# Substitutions in a minibinder against a Sutterella PIN domain protein

The target was a PIN domain-containing protein from Sutterella, and the sequence used may represent only one domain of it. The site considered here was a largely helical surface with a mixture of nonpolar and charged side chains.

Target sequence: MPLTERLSSRVAAEALALAGSEPRGVPAVIDTNVVLDLIYWEDPHSEDLRRALEEGRIHALRSGEAVMELAEVLSRPAFTGDEDEAARLAALWCSMSVPVDEEKIREAADIITVQCRDPLDQKFFTLTLAGGAKLLVSKDKLVLKAGRKMKRYGACAFRPEETAARLDALS

Starting minibinder, 85 residues: PPPPPSAPLTFRGVLQRVLRRFLRLRRRRRAGPDEDQEVFAEAAAEEARRLRDPELRAFAELLLPLSRDEEFFRAFMRHFFGVRA

Predicted structure:
């Protein structure tokens, strides 16, 4: 069997196995605006966060509600203006993140005591509790403010540019 | 305890970079499904050129010949982007 054929089969098997592999690193919740910075704007302030994801030092959690919000925002004229492209970008995010069981999310919503003033952002707090995330990443002042209270659940809220320092502190 | 050392880039990380570049190139060129295999191959080649680790680079480079197998490419894209990849 030719060497190229053997190597191609190995790479195919590895690519599929990696797509289905268990996530590594510290579980994190990342709000929609920061996800946009990671996958659409490629904002340099999010570079440390992107690298931490790529290096397996953290893994992102997702919920159905958060993915739907991401797809909706991506479909707007200010972004893609194209529902198919928005869906592809949302799918990229799903390939970079791990779903949390929706029943766990509903249970967390029933017991969570931390409330964000912006109700549209509450889903990230619920997801943080439901998935046992240690990190909640946001640029939003209201999320960061309410996020201080997430310490009662073992999580901390911080800005994307603080990722390296926060991971070093956890180590 | 001392902080753990920084983790090296992983095979999963390389795959994420290739997929992200693929979508970026696709968007900038307004490419359609007929161009997807070529755009993907270009994304894989560019990411391979950026990698110093020989094993990671070989992984990215080998995505090129795999992307030219239409059955494999469709299954691969369906896995990452759903039924209409």
């Amino acid at each position: 069997m030719p060497l190229t054929e053997r190597l191609s089969s190995r790479v195919a098997a590895e690519a599929l196995a990696l797509a289905g592999s268990e996530p590594r690193g510290v579980p994190a919740v990342i709000d929609t605006n920061v996800v946009l910075d990671l996958i659409y704007w490629e904002d340099p302030h999010s570079e440390d966060l992107r690298r931490a994801l790529e290096e397996g030092r953290i893994h992102a959690l997702r919920s159905g509600e958060a993915v739907m919000e991401l797809a909706e925002v991506l479909s707007r004229p200010a972004f893609t203006g194209d529902e198919d492209e928005a869906a592809r970008l949302a799918a990229l995010w799903c390939s970079m993140s791990v779903p949390v069981d929706e029943e766990k999310i509903r249970e967390a919503a029933d017991i969570i005591t931390v409330q964000c003033r912006d109700p549209l952002d509450q889903k990230f707090f619920t997801l943080t509790l439901a998935g046992g995330a240690k990190l909640l990443v946001s640029k939003d002042k209201l999320v960061l403010k309410a996020g201080r209270k997430m310490k009662r659940y073992g999580a901390c809220a911080f800005r994307p540019e603080e990722t390296a320092a926060r991971l070093d502190a956890l180590s | 305890p001392p902080p753990p050392p920084s983790a090296p880039l992983t095979f999963r990380g390389v795959l994420q970079r290739v997929l992200r570049r693929f979508l970026r190139l696709r968007r900038r060129r307004r490419a359609g499904p007929d161009e997807d295999q070529e755009v993907f191959a270009e994304a894989a080649a560019e990411e391979a050129r950026r990698l110093r680790d020989p094993e990671l680079r070989a992984f990215a480079e080998l995505l090129l010949p795999l992307s030219r197998d239409e059955e494999f490419f469709r299954a691969f894209m369906r896995h990452f982007f759903g039924v209409r990849a």

All structures and changes in binding described here were computed, not measured. Each variant was made from, and compared with, the parent sequence, meaning the best design up to that point.

## 1. P2V

Here P2V was examined, in the binder's N-terminal loop. The starting design had no reliable placement on the target, so Pro2 had no assignable partners. Predicted binding was essentially unaffected. Val2 made no consistent contact with the target, and the substitution was not kept.

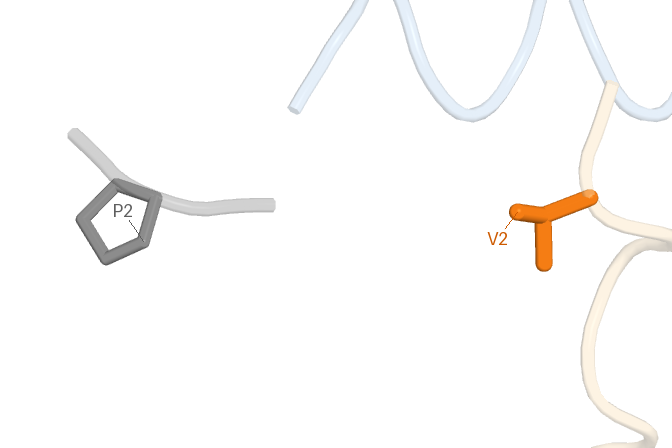
P2V is shown with the old binder laid onto the new pose, the old side chain gray and the new one orange; target residues, blue in close-ups, are too distant to appear here. Here and below, any dashes link polar atoms that lie close in one sampled model; the text goes by what most predictions agree on, which may be fewer bonds.

## 2. Q16E + E61Q

Binder residues Gln16, in helix 1, and Glu61, in helix 3, likewise had no defined contacts. The Q16E + E61Q variant was predicted to engage the target less strongly than the parent sequence did. Its placement remained uncertain, leaving the loss unexplained, and it was discarded.

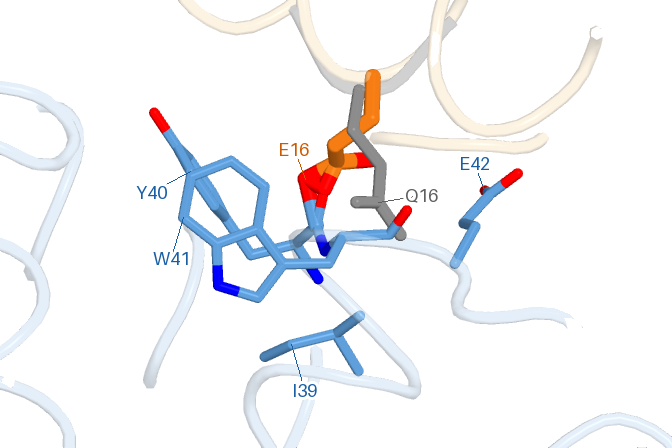
Q16E is shown near target Ile39, Tyr40, Trp41 and Glu42, with the old binder laid onto the new pose.

## 3. L9E + F11L + H79Y

These substitutions altered binder Leu9 in the N-terminal loop, Phe11 in helix 1 and His79 in helix 4, none with known partners. The outcome for modelled engagement was a loss. No dependable binding geometry emerged to explain it, and the parent sequence stayed.

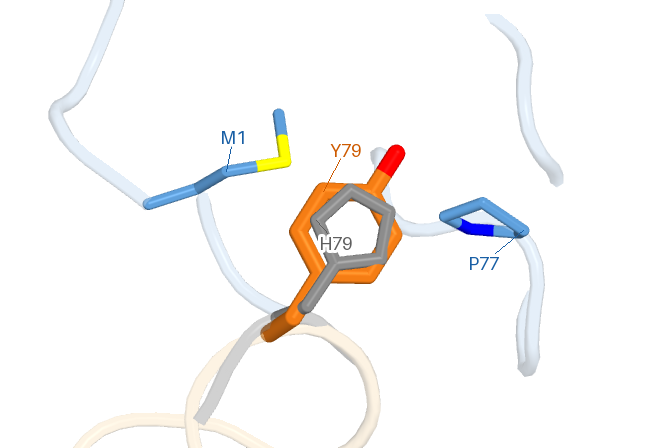
H79Y is shown near target Met1 and Pro77, with the old binder laid onto the new pose.

## 4. L23K + P65R + F72M

Leu23, Pro65 and Phe72 lay in binder helices 1, 3 and 4, with contacts undefined. Introduced into the parent sequence, L23K + P65R + F72M produced a loss in predicted binding. The variant could not be placed reliably either, so the cause was unclear, and it was dropped.

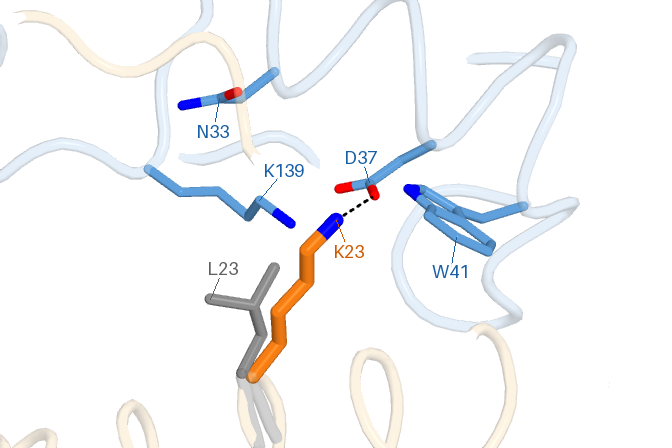
L23K is shown near target Asn33, Asp37, Trp41 and Lys139, with the old binder laid onto the new pose.

## 5. Q16W

Here Q16W was examined, replacing a helix 1 glutamine that had no established contacts. Predicted binding was greatly enhanced, and this variant became the parent sequence.

The binder now had a defined position. Its Trp16 rested against target Leu53, Glu54, Ser95 and Met96 and hydrogen-bonded to the backbone of Ser95. An indole combines a broad nonpolar face with an NH donor, so it probably anchored the helix in a way that the smaller, polar glutamine and glutamate could not.

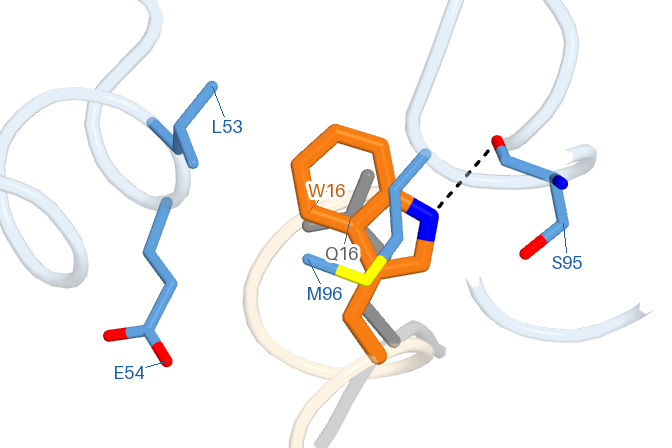
Q16W is shown with target Leu53, Glu54, Ser95 and Met96.

## 6. L66F + F80M

Binder Leu66, in helix 3, touched target Ala12, while binder Phe80, in helix 4, lay against target Leu16 and Ser95. The L66F + F80M variant was predicted to engage the target about as strongly as the parent sequence, which was retained.

Phe66 reached target Ser8, Val11 and Ala12, whereas Met80 only grazed target Leu16, Ala91 and Ser95. A gain and a loss may have cancelled, or both nonpolar replacements may simply have been tolerated.

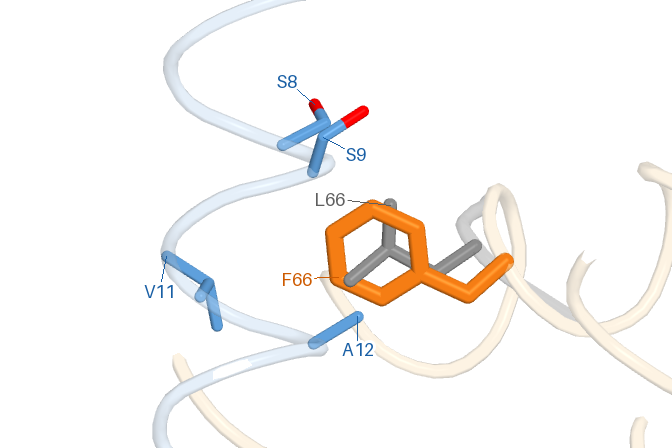
L66F is shown with target Ser8, Ser9, Val11 and Ala12.

## 7. L19R + L23Q + F59M

In binder helix 1, Leu19 contacted target Leu92, and Leu23 contacted target Arg88, Leu89 and Leu92. Phe59, in binder helix 3, covered target Ala15. The outcome of L19R + L23Q + F59M for predicted engagement was a large loss, and the variant was rejected.

The binder no longer had a dependable position. Charged and polar groups plausibly suited the target's leucine patch poorly, although no single substitution could be blamed.

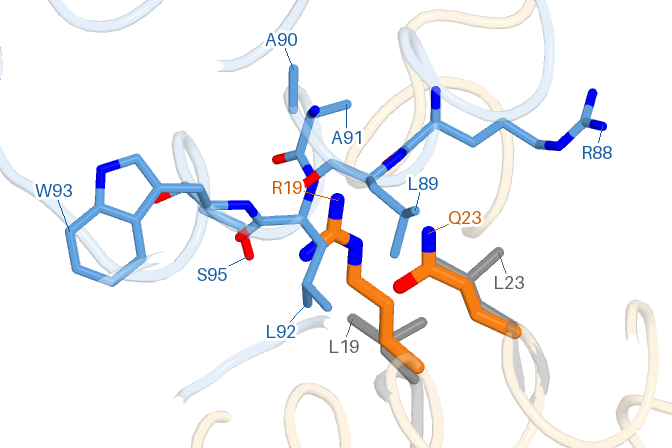
L23Q and L19R are shown near target Arg88, Leu89, Leu92 and their neighbours, with the variant laid onto the earlier pose.

## 8. F11L + R20E

Binder Phe11 touched target Leu18. Binder Arg20, also in helix 1, lay against target Leu92 and near the like charge of target Arg50. Introduced into the parent sequence, F11L + R20E produced a large loss in computed binding and was not kept.

The placement became uncertain. Reversing a charge beside target Arg50 might look helpful, but the acidic target residues Glu42 and Glu54 were also nearby and may have repelled Glu20. The smaller side chain at binder position 11 could also have contributed.

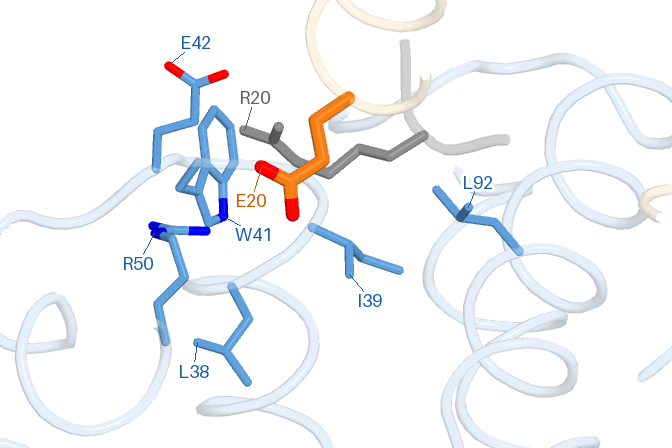
R20E is shown with target Leu38, Ile39, Trp41, Glu42, Arg50 and Leu92.

## 9. F11W + R12Q + F76K

Here F11W + R12Q + F76K was examined. Binder Phe11 touched target Leu18, and neighbouring Arg12 hydrogen-bonded to the target backbone at Ala19, Ser21 and Ser95. Phe76, in binder helix 4, covered target Leu16. Predicted binding was sharply diminished, and the parent sequence stayed.

Trp11 and Lys76 made no lasting contact, and Gln12 only brushed the target from Leu18 to Ser21. Binder His79 lost target Leu16, although binder Phe81 gained target Ala91. Lost packing and lost hydrogen bonds were both plausible causes.

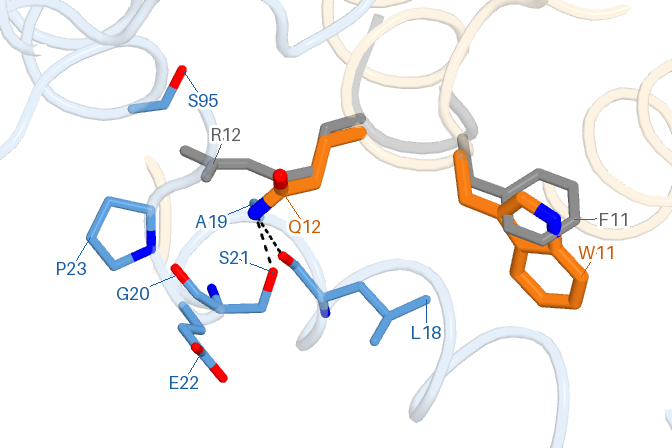
R12Q and F11W are shown with target Leu18 through Pro23 and Ser95.

## 10. F80D

Binder Phe80, which rested on target Leu16 and Ser95, was changed alone. The F80D variant was predicted to engage the target less strongly than the parent sequence did, and was set aside.

Asp80 found no stable partner. Binder Arg27 lost its packing on target Glu85, and binder His79 on target Leu16, while binder Arg12 and Phe72 gained target Met96 and Leu16, respectively. A short, charged side chain was probably costly to bury beside leucine.

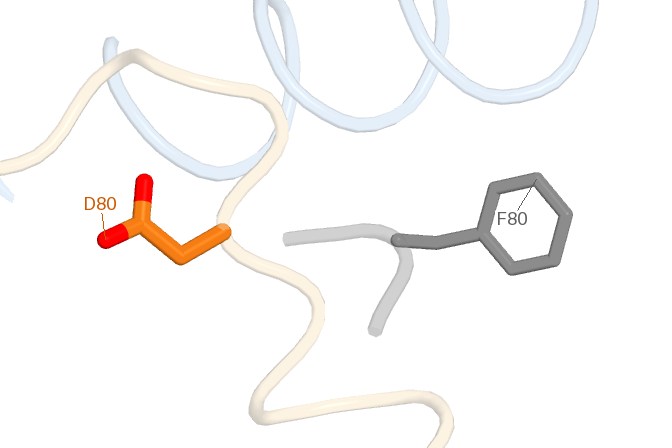
F80D is shown with the old binder laid onto the new pose and no target residue near enough to draw.

## 11. F76Y

This substitution added a hydroxyl to binder Phe76, whose ring lay on target Leu16. The outcome for modelled engagement was a loss, so phenylalanine was retained.

Tyr76 still touched target Leu16. Binder Arg12 gained target Met96 and binder Arg84 formed a salt bridge with target Asp84, but binder Leu19 left target Leu92. The hydroxyl may have been awkward in nonpolar surroundings and shifted the helices.

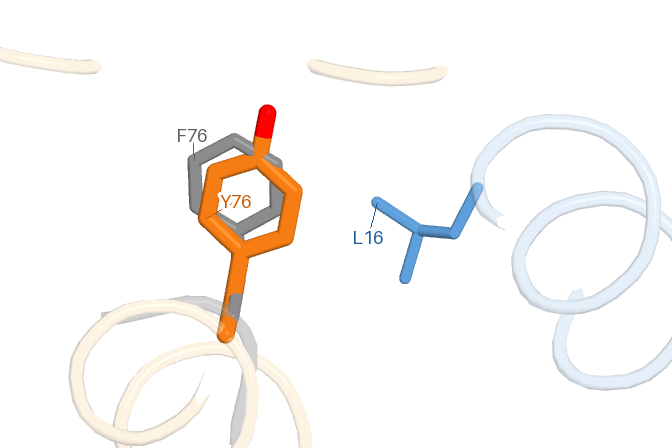
F76Y is shown with target Leu16.

## 12. R17H

Arg17, in binder helix 1, lay along target Glu54 and formed a salt bridge with it. Introduced into the parent sequence, R17H produced a large loss in predicted binding and was rejected.

No reliable placement remained. Histidine is shorter than arginine and mostly uncharged at neutral pH, so it probably could not sustain the ion pair.

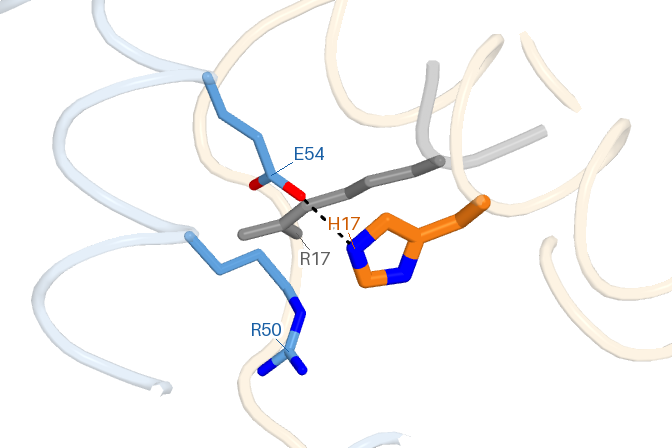
R17H is shown with target Arg50 and Glu54.

## 13. L15D + R27L

Here L15D + R27L was examined, both in binder helix 1. Leu15 covered target Ala19, while Arg27 lay against target Tyr40 and formed a salt bridge with target Glu85. Computed binding was greatly diminished, and neither substitution was kept.

The binding geometry became uncertain. Either burying a carboxylate against alanine or removing the arginine's contacts could have been responsible.

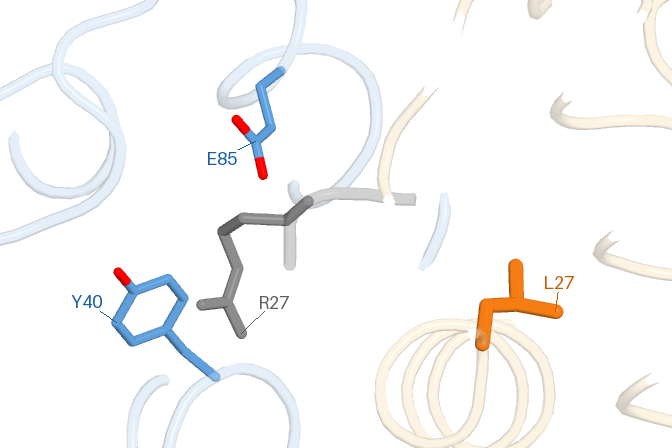
R27L is shown near target Tyr40 and Glu85, with the variant laid onto the earlier pose.

## 14. L66N

Binder Leu66, resting on target Ala12, was exchanged for a polar residue of similar size. The L66N variant was predicted to engage the target far less strongly than the parent sequence did, and was discarded.

The binder lost its defined position. Since phenylalanine had been tolerated here in variant 6, nonpolar character seemed to matter more than exact shape.

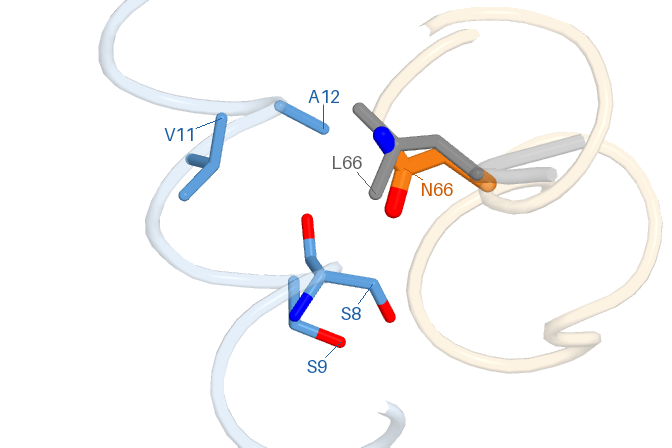
L66N is shown near target Ser8, Ser9, Val11 and Ala12, with the variant laid onto the earlier pose.

## 15. R17L + L23Q

Binder Arg17 paired with target Glu54, and binder Leu23 sat against target Arg88, Leu89 and Leu92. The outcome of R17L + L23Q for predicted engagement was a large loss, leaving the parent sequence unchanged.

The variant had no trustworthy placement. Losing the salt bridge might have sufficed, as variant 12 suggested, so the separate cost of L23Q remained unknown.

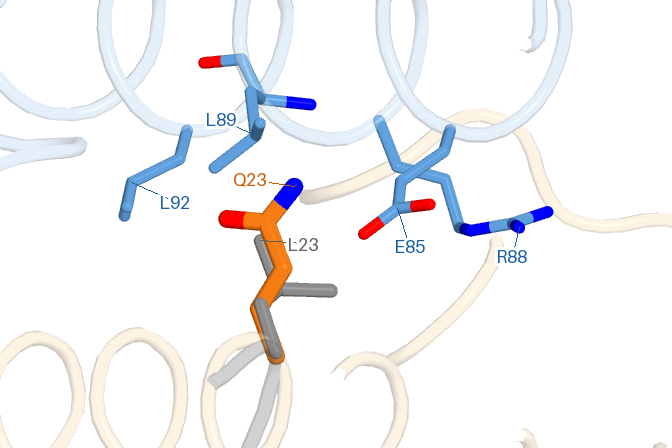
L23Q is shown near target Glu85, Arg88, Leu89 and Leu92, with the variant laid onto the earlier pose.

## 16. R17N

Binder Arg17, the ionic partner of target Glu54, was replaced by a neutral amide. Introduced into the parent sequence, R17N produced a large loss in modelled binding and was not adopted.

Asn17 still touched target Glu54 and hydrogen-bonded to it. However, binder Thr10 lost its backbone hydrogen bond with that glutamate, and binder Leu19 lost target Leu92. A neutral hydrogen bond apparently could not replace arginine's charge and reach, consistent with the histidine and leucine variants.

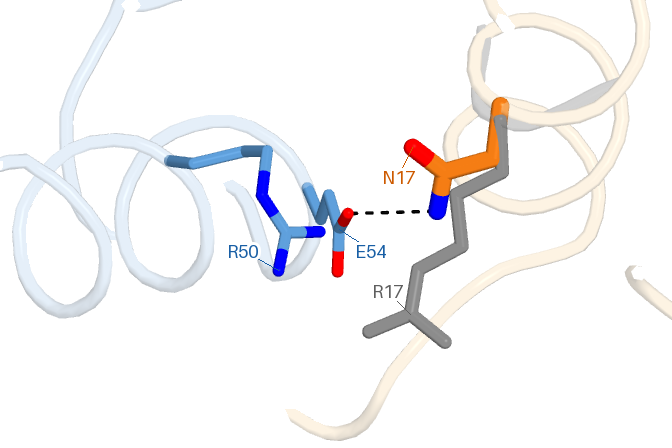
R17N is shown with target Arg50 and Glu54.

## 17. F72A + A75P + F80Q

Here F72A + A75P + F80Q was examined, all in binder helix 4. Phe72 lay on target Ser9 and Ala12, Ala75 had no consistent partner, and Phe80 touched target Leu16 and Ser95. Predicted binding was enhanced, and the variant became the parent sequence.

Ala72 only grazed target Ser9, Gln80 brushed target Ala91 and Ser95, and Pro75 made no lasting contact. These sparser contacts did not explain the gain. Removing bulky rings and adding a helix-bending proline may have let the binder settle differently.

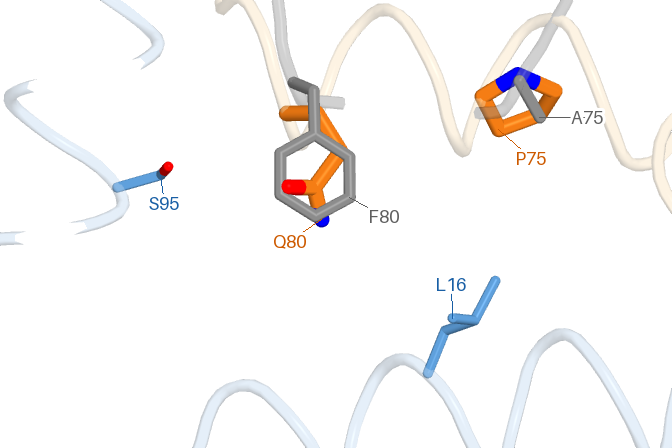
F80Q and A75P are shown with target Leu16 and Ser95.

## 18. P8G + P65A

Pro8, in the binder's N-terminal loop, lightly touched target Glu55, and Pro65, in binder helix 3, skimmed target Ser8 and Ser9. The P8G + P65A variant was predicted to engage the target more strongly than the parent sequence did, and was carried forward.

Gly8 still only grazed target Glu55, and Ala65 had no stable partner. Binder Ala72 gained target Ser8, but binder Arg27 lost its salt bridge to target Glu85, and binder Asp69 its hydrogen bond to target Ser9. The contacts offered no clear explanation; a freer loop or a more regular helix 3 may have helped.

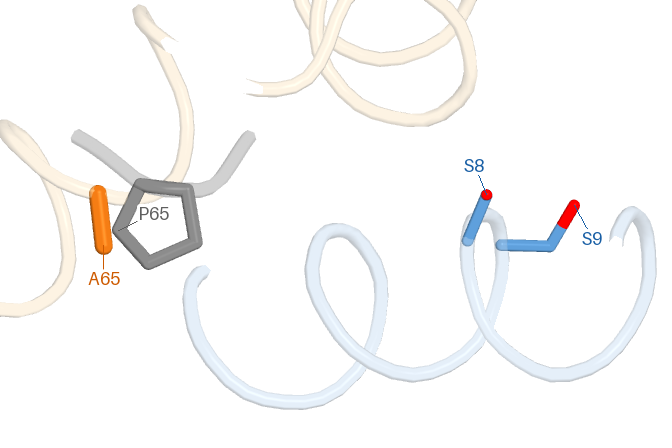
P65A is shown with target Ser8 and Ser9.

## The resulting design and the target's preferences

Variant 18 was the best design overall, carrying P8G + Q16W + P65A + F72A + A75P + F80Q. Its interface was confidently modelled, and its predicted binding far exceeded that of the start.

Final sequence: PPPPPSAGLTFRGVLWRVLRRFLRLRRRRRAGPDEDQEVFAEAAAEEARRLRDPELRAFAELLLALSRDEEAFRPFMRHQFGVRA

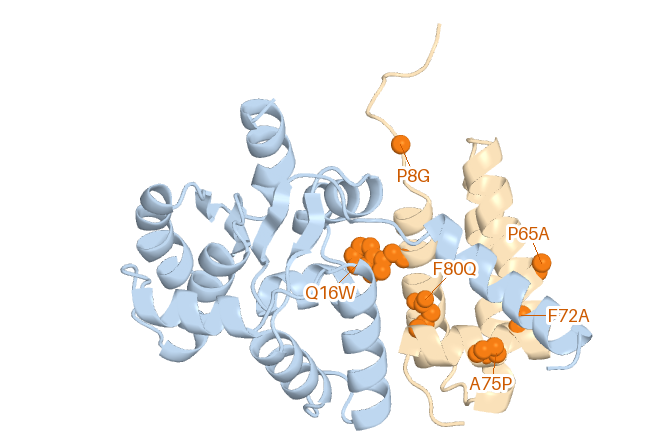
The whole final complex is shown with the target pale blue, the binder pale orange and the side chains that differ from the start as orange spheres.

Above all, the predictions favored tryptophan at binder position 16 and arginine at 17. In the final model, Trp16 sat among target Ile39, Arg50, Leu53, Glu54, Leu92, Trp93 and Met96, now hydrogen-bonding to the backbone of Leu92. Target Glu54 formed salt bridges with binder Arg17 and Arg20 and a backbone hydrogen bond with binder Thr10. Further along helix 1, Arg24 paired with target Glu42, and Arg27 hydrogen-bonded to target Tyr40.

Around this anchor, the predictions favored nonpolar side chains, most clearly binder Leu66 against target Ala12 and binder Phe76 against target Leu16. Binder Phe11, Leu15 and Phe59 covered the target's Ala15, Leu18 and Ala19 patch, and binder Leu19 and Leu23 covered target Leu92, although these positions were only changed in combinations.

The predictions disfavored replacing binder Arg17, adding polarity at positions 66 and 76, and placing aspartate at 80. They did not require aromatic rings at binder positions 72 and 80, and they favored removing the prolines at 8 and 65 together.